The target was a DUF2147 domain-containing protein from the Sinorhizobium/Ensifer group of bacteria. Its sequence, which may cover just one domain, was: MKIVIRRMMMATAVMLLTTGAAHADPIEGDFRTPKTGATAKVAACGASFCMTYTSGAFNGKQFAAFASTGNGKYSGKLIDFTNGGKEYTGKAEIAGSDIKVSGCVMGGLVCKDEIFKRL

The site spanned several strands and their adjoining loops, mixing hydrophobic side chains with charged ones. The binder was an antibody Fv that started as: VH: EVQLLESGGGLVQPGGSLRLSCAASGFTSNFDVMAWVRQAPGKGLEWVSRIMKDGSNTHYADSVKGRFTISRDNSKNTLYLQMNSLRAEDTAVYYCAGMNFYLDDESFSLDFDMKDHWGQGTLVTVSS VL: DIQMTQSPSSLSASVGDRVTITCRASQSIDNYLAWYQQKPGKAPKLLIYKASTLQTGVPSRFSGSGSGTEFSLTISGLQPDDFATYYCQQLDVLPFTFGQGTKVEIK

All structures and binding effects described here came from computation, and none was measured in a laboratory. Residues are numbered sequentially along each chain, not by an antibody scheme.

At the start, the long CDR-H3 loop made most of the contacts. Both antibody chains touched the target's hydrophobic M106 and L109, and the binder also reached three target lysines, K35, K86 and K112. Each mutant was built on, and compared with, the best design so far, called the baseline.

Once heavy-chain S107D was introduced, the Fv became a tighter binder in the prediction. This CDR-H3 position made a backbone hydrogen bond to target K112 both before and after, so the contacts did not explain the gain. A negative side chain near that lysine plausibly added electrostatic attraction. The mutant became the baseline.

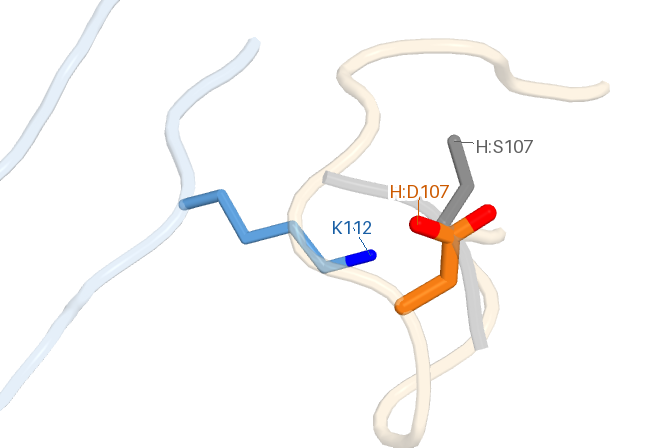
Heavy-chain S107D beside target K112, with the old side chain overlaid in gray, the new one in orange and the target in blue. Only one of the repeated predictions is pictured each time, with dashes for its possible hydrogen bonds; the text follows the consensus of the predictions, so the two can differ.

Judged against the baseline, light-chain D92V conferred diminished predicted binding. The CDR-L3 backbone kept its hydrogen bond to the backbone of target G107, an interaction that needs no particular side chain. The contacts left the decline unexplained, and the baseline stayed as it was.

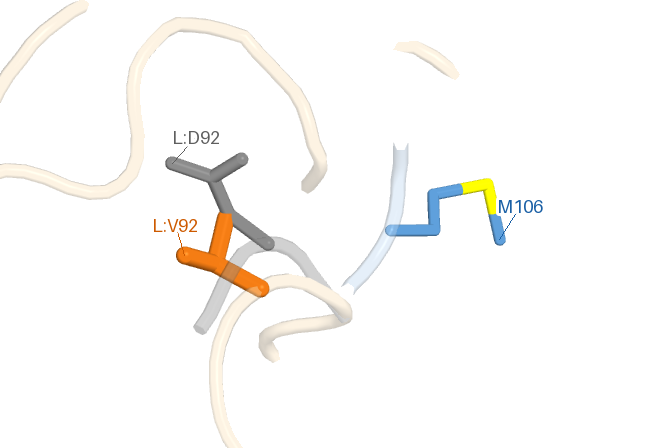
Light-chain D92V near target M106.

Here is what heavy-chain E106D+F108L did: it raised the computed affinity. In CDR-H3, E106 had lacked a steady contact, while D106 grazed target K35. Heavy-chain F108 had rested against K35, and the smaller, more flexible leucine also reached target T36 and D80. Heavy-chain D105 gained a salt bridge to K35, and heavy-chain L110 a backbone hydrogen bond to target Y88. The loop seemed better seated, though neither mutation could be credited alone. Both were carried forward.

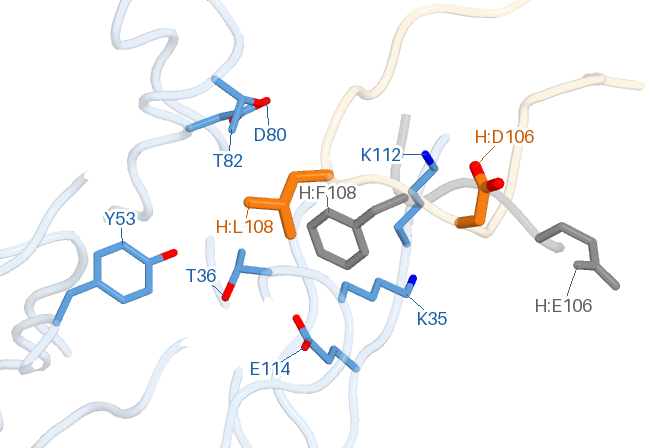
Heavy-chain E106D+F108L among target K35, T36, Y53, D80, T82, K112 and E114.

For binding to the target, heavy-chain R50E + light-chain Y32H+D92S was predicted to be strongly detrimental. Heavy-chain R50, in CDR-H2, had brushed target G107 and L109. Light-chain Y32, in CDR-L1, had hydrogen-bonded to target K86 and packed against V105 and M106, while light-chain D92 had made its backbone bond to G107. The mutant could not be placed reliably on the target. Reversing a charge or shrinking the tyrosine might have been responsible, but the three effects were inseparable, and none of the mutations was kept.

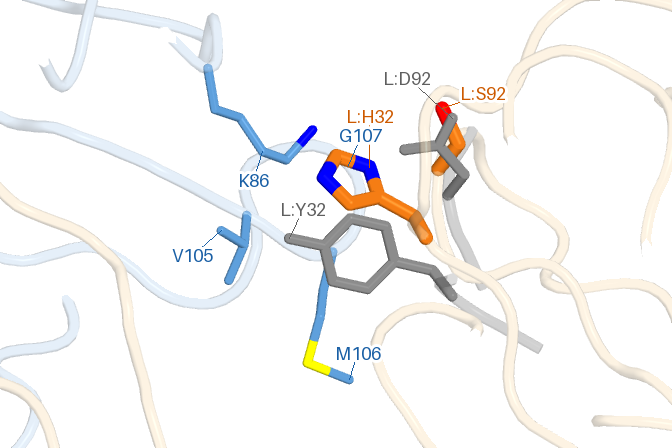
Light-chain Y32H+D92S with target K86, V105, M106 and G107.

With heavy-chain L103F + light-chain N31D+D92V applied, modelled binding was enhanced. In CDR-H3, the phenylalanine kept leucine's contacts with target V110 and K112 and extended to V105, as suits a broad ring on a greasy surface. In CDR-L1, a glancing contact with target K86 became a salt bridge from D31. Light-chain V92 lost the bond to target G107 and only skimmed that loop.

The pose also shifted. Heavy-chain D107 traded its backbone bond and a salt bridge to target K112 for a hydrogen bond to T33, heavy-chain D106 took up a backbone bond to K112, and heavy-chain F101 left target L109. All three mutations entered the baseline, including D92V, which had been unfavorable alone and may simply have ridden along.

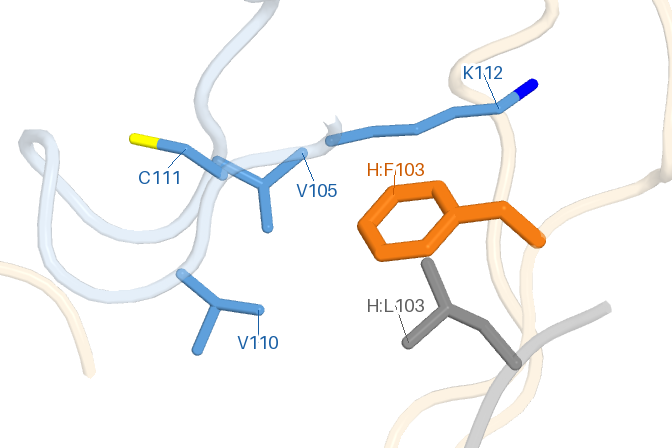
Heavy-chain L103F against target V105, V110, C111 and K112.

Our model estimated that heavy-chain D104N greatly diminished binding. The aspartate had made a backbone hydrogen bond to target K112, whereas the asparagine made no steady contact. Because the two are nearly the same size, the negative charge probably mattered, either by attracting the lysine or by shaping CDR-H3. The aspartate stayed.

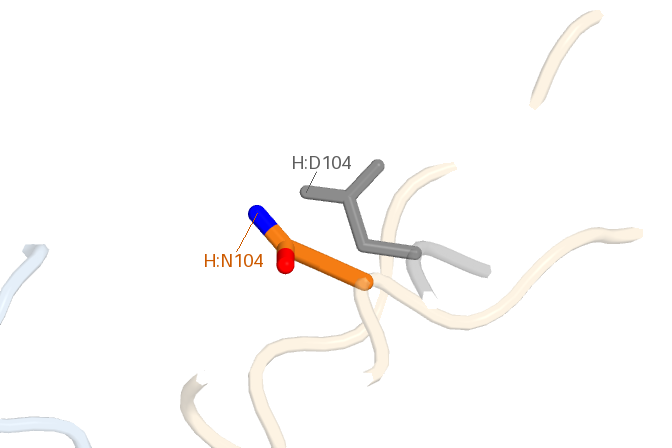
Heavy-chain D104N, with no target residue close enough to draw.

Once heavy-chain L108A was introduced, the Fv was expected to be a much weaker binder. In the baseline's shifted pose, this leucine lay against target F63, L78 and F116 and made a backbone hydrogen bond to E114. Alanine only grazed target K35, T36, D80 and K112. The pose moved again: heavy-chain D107 regained its bonds to K112, but heavy-chain D105 lost K35 and heavy-chain D106 lost its bond to K112. A methyl group was apparently too small to anchor the loop on that hydrophobic patch, and leucine was retained.

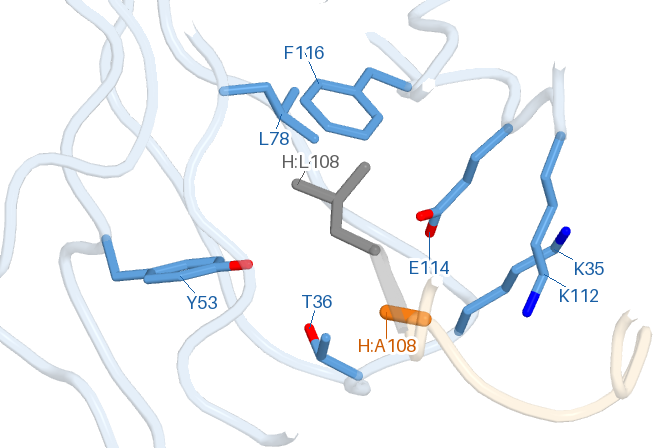
Heavy-chain L108A with target K35, T36, Y53, L78, K112, E114 and F116.

Judged against the baseline, heavy-chain N100T conferred essentially no change in predicted binding. Neither residue at this CDR-H3 position touched the target steadily, which probably explains the tolerance. Heavy-chain D107 picked up a contact with target P34, to no evident benefit, and the baseline stood.

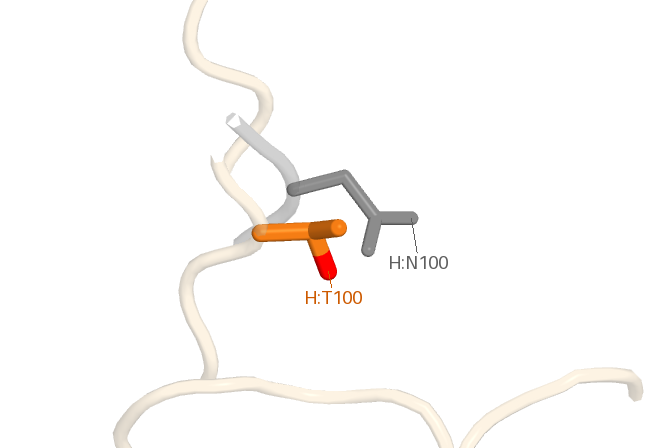
Heavy-chain N100T, with no target residue within drawing range.

Here is what heavy-chain D113E+M114F + light-chain L91Y did: it lowered the modelled affinity. The two CDR-H3 positions had no steady target contact before or after. In CDR-L3, tyrosine packed against target M106 as leucine had, but light-chain Y32 lost its packing with V105 and M106. Heavy-chain D107 again touched target P34. The bulkier tyrosine may have displaced Y32, although indirect effects of the heavy-chain mutations were equally possible. The mutant was set aside.

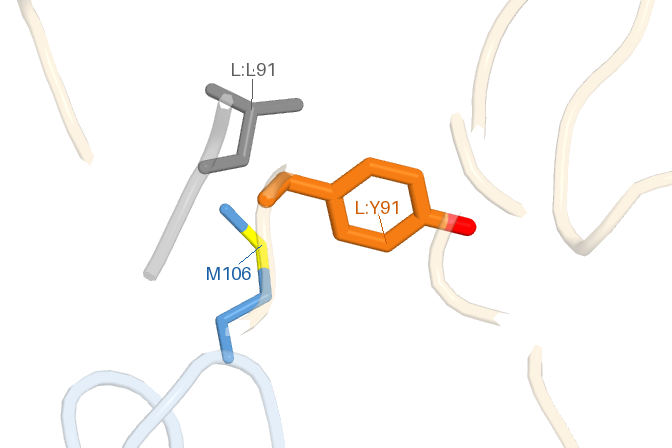
Light-chain L91Y beside target M106.

For binding to the target, heavy-chain T28S was computed to be about neutral. This CDR-H1 position made no steady contact with either side chain, so removing a methyl group presumably cost little. It was not carried forward.

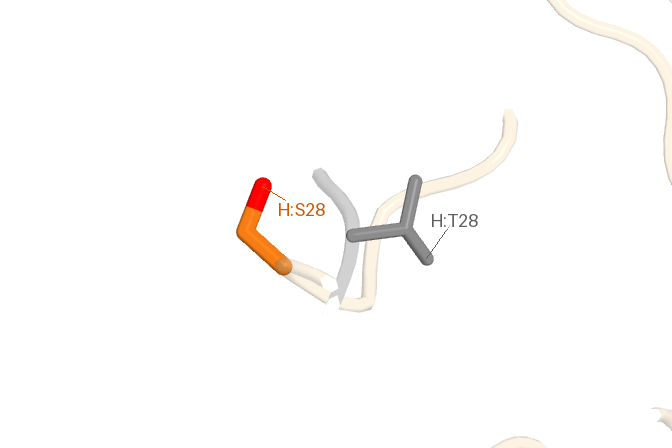
Heavy-chain T28S, overlaid on the previous design, with no target residue near enough to show.

With heavy-chain F103L applied, predicted binding was sharply reduced. Leucine still touched target V110 and K112 but no longer reached V105. Heavy-chain D105 lost its packing and salt bridge with target K35, and heavy-chain D107 lost a hydrogen bond to the backbone of T36. New packing by heavy-chain L110 and F112 did not compensate. This reversion isolated one member of the earlier triple mutant and suggested that the ring both covered V105 and steadied the rest of the loop. Phenylalanine remained.

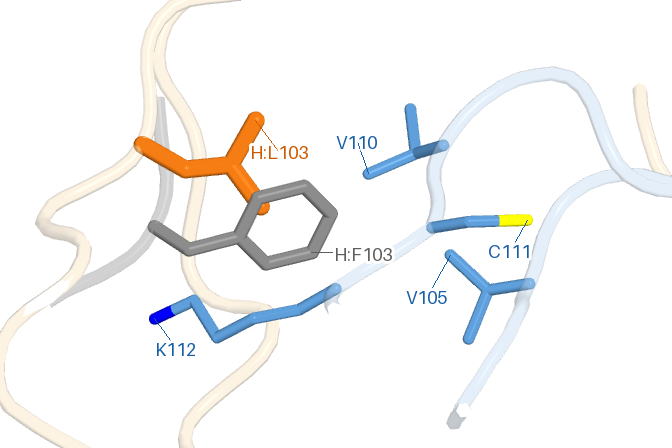
Heavy-chain F103L with target V105, V110, C111 and K112.

Our model estimated that light-chain F96L did not appreciably change binding. The CDR-L3 phenylalanine had packed against target M106 and L109, while leucine merely brushed L109. Heavy-chain M52 also lost L109, but light-chain L94 gained it, light-chain Y32 hydrogen-bonded to the M106 backbone, and heavy-chain L108 packed against target E114. The gains and losses seemed to cancel, and the baseline was unchanged.

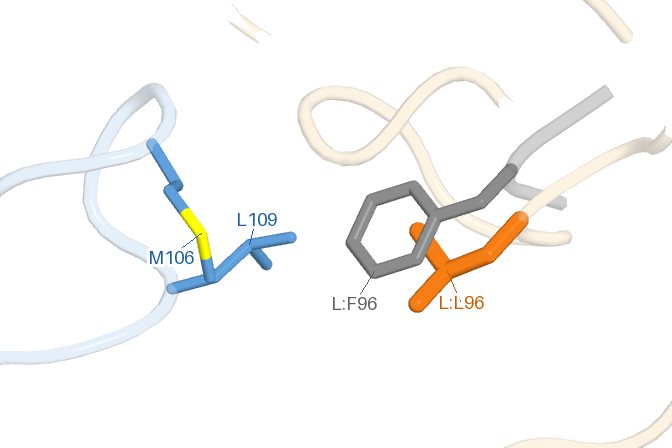
Light-chain F96L near target M106 and L109.

Once heavy-chain D32N + light-chain L91Y was introduced, the Fv was predicted to be neither a clearly tighter nor a weaker binder. The CDR-H1 position made no steady contact either way. Light-chain Y91 touched target M106 only lightly, and light-chain Y32 again lost V105 and M106. Meanwhile, light-chain L94 reached M106, heavy-chain N57 reached target L109, and the salt bridge to target K86 passed from light-chain D31 to D30. Losing the Y32 packing was thus apparently tolerable when other contacts formed. Neither mutation was adopted.

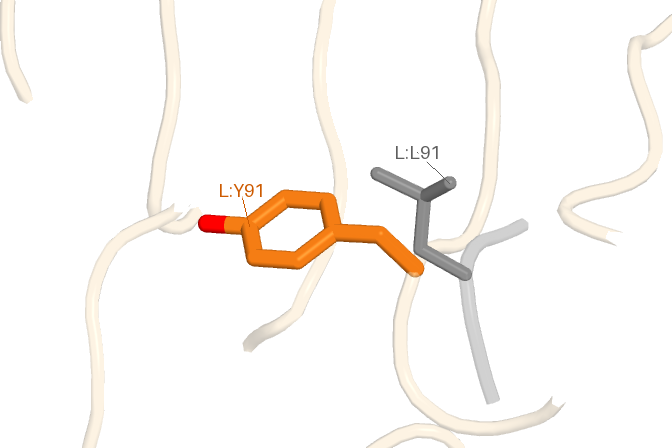
Light-chain L91Y, overlaid on the previous design, with no target residue close enough to draw.

Judged against the baseline, heavy-chain F101W+D111T conferred greatly diminished predicted binding. In CDR-H3, F101 had packed against target M106 and V110, and D111 had lightly touched target D80, N83 and Y88. No trustworthy pose emerged for the mutant. Tryptophan may have been too large, or the aspartate may have supported the loop's shape, but the pair could not distinguish these possibilities. Both were discarded.

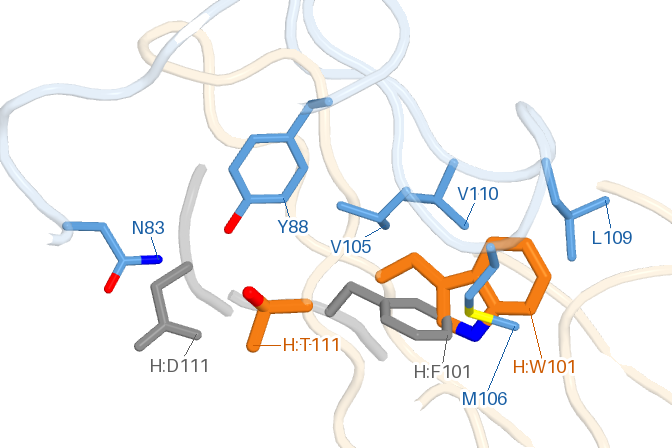
Heavy-chain F101W+D111T laid onto the baseline pose, with target N83, Y88, V105, M106, L109 and V110.

The best design overall carried heavy-chain L103F+E106D+S107D+F108L and light-chain N31D+D92V. It was predicted to bind far better than the start, with a confidently modelled interface. Its sequence was: VH: EVQLLESGGGLVQPGGSLRLSCAASGFTSNFDVMAWVRQAPGKGLEWVSRIMKDGSNTHYADSVKGRFTISRDNSKNTLYLQMNSLRAEDTAVYYCAGMNFYFDDDDLSLDFDMKDHWGQGTLVTVSS VL: DIQMTQSPSSLSASVGDRVTITCRASQSIDDYLAWYQQKPGKAPKLLIYKASTLQTGVPSRFSGSGSGTEFSLTISGLQPDDFATYYCQQLVVLPFTFGQGTKVEIK

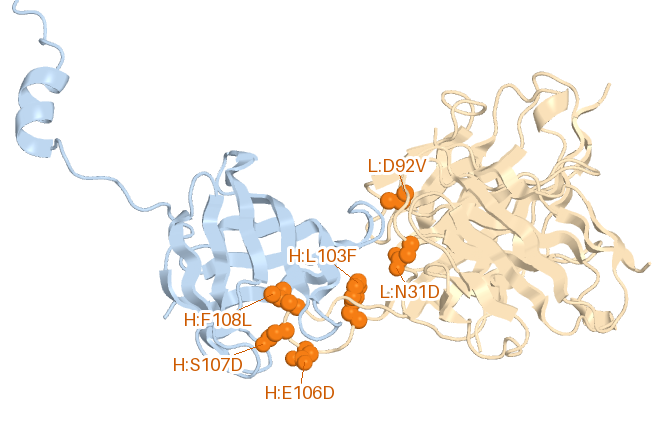
The final complex, with the target in pale blue, the binder in pale orange and the side chains that differ from the start as orange spheres.

For this target, the predictions favored hydrophobic anchors in CDR-H3 surrounded by acidic residues. The best-supported anchors were phenylalanine at heavy-chain 103, covering target V105, V110 and K112, and leucine at heavy-chain 108, against target F63, L78 and F116. Heavy-chain L110 added packing on target Y88, while heavy-chain F101 and light-chain Y32, L91 and F96 enclosed target M106, with some room for substitution on the light-chain side.

Aspartates at heavy-chain 104 to 107 suited the region around target K35 and K112, with single mutations supporting 104 and 107. An aspartate at light-chain 30 or 31 could pair with target K86. The predictions argued against shrinking either anchor or neutralizing heavy-chain D104, and called for caution with the combinations that altered heavy-chain R50 or F101. Conservative mutations away from the target, at heavy-chain 28 and 100, offered no expected gain.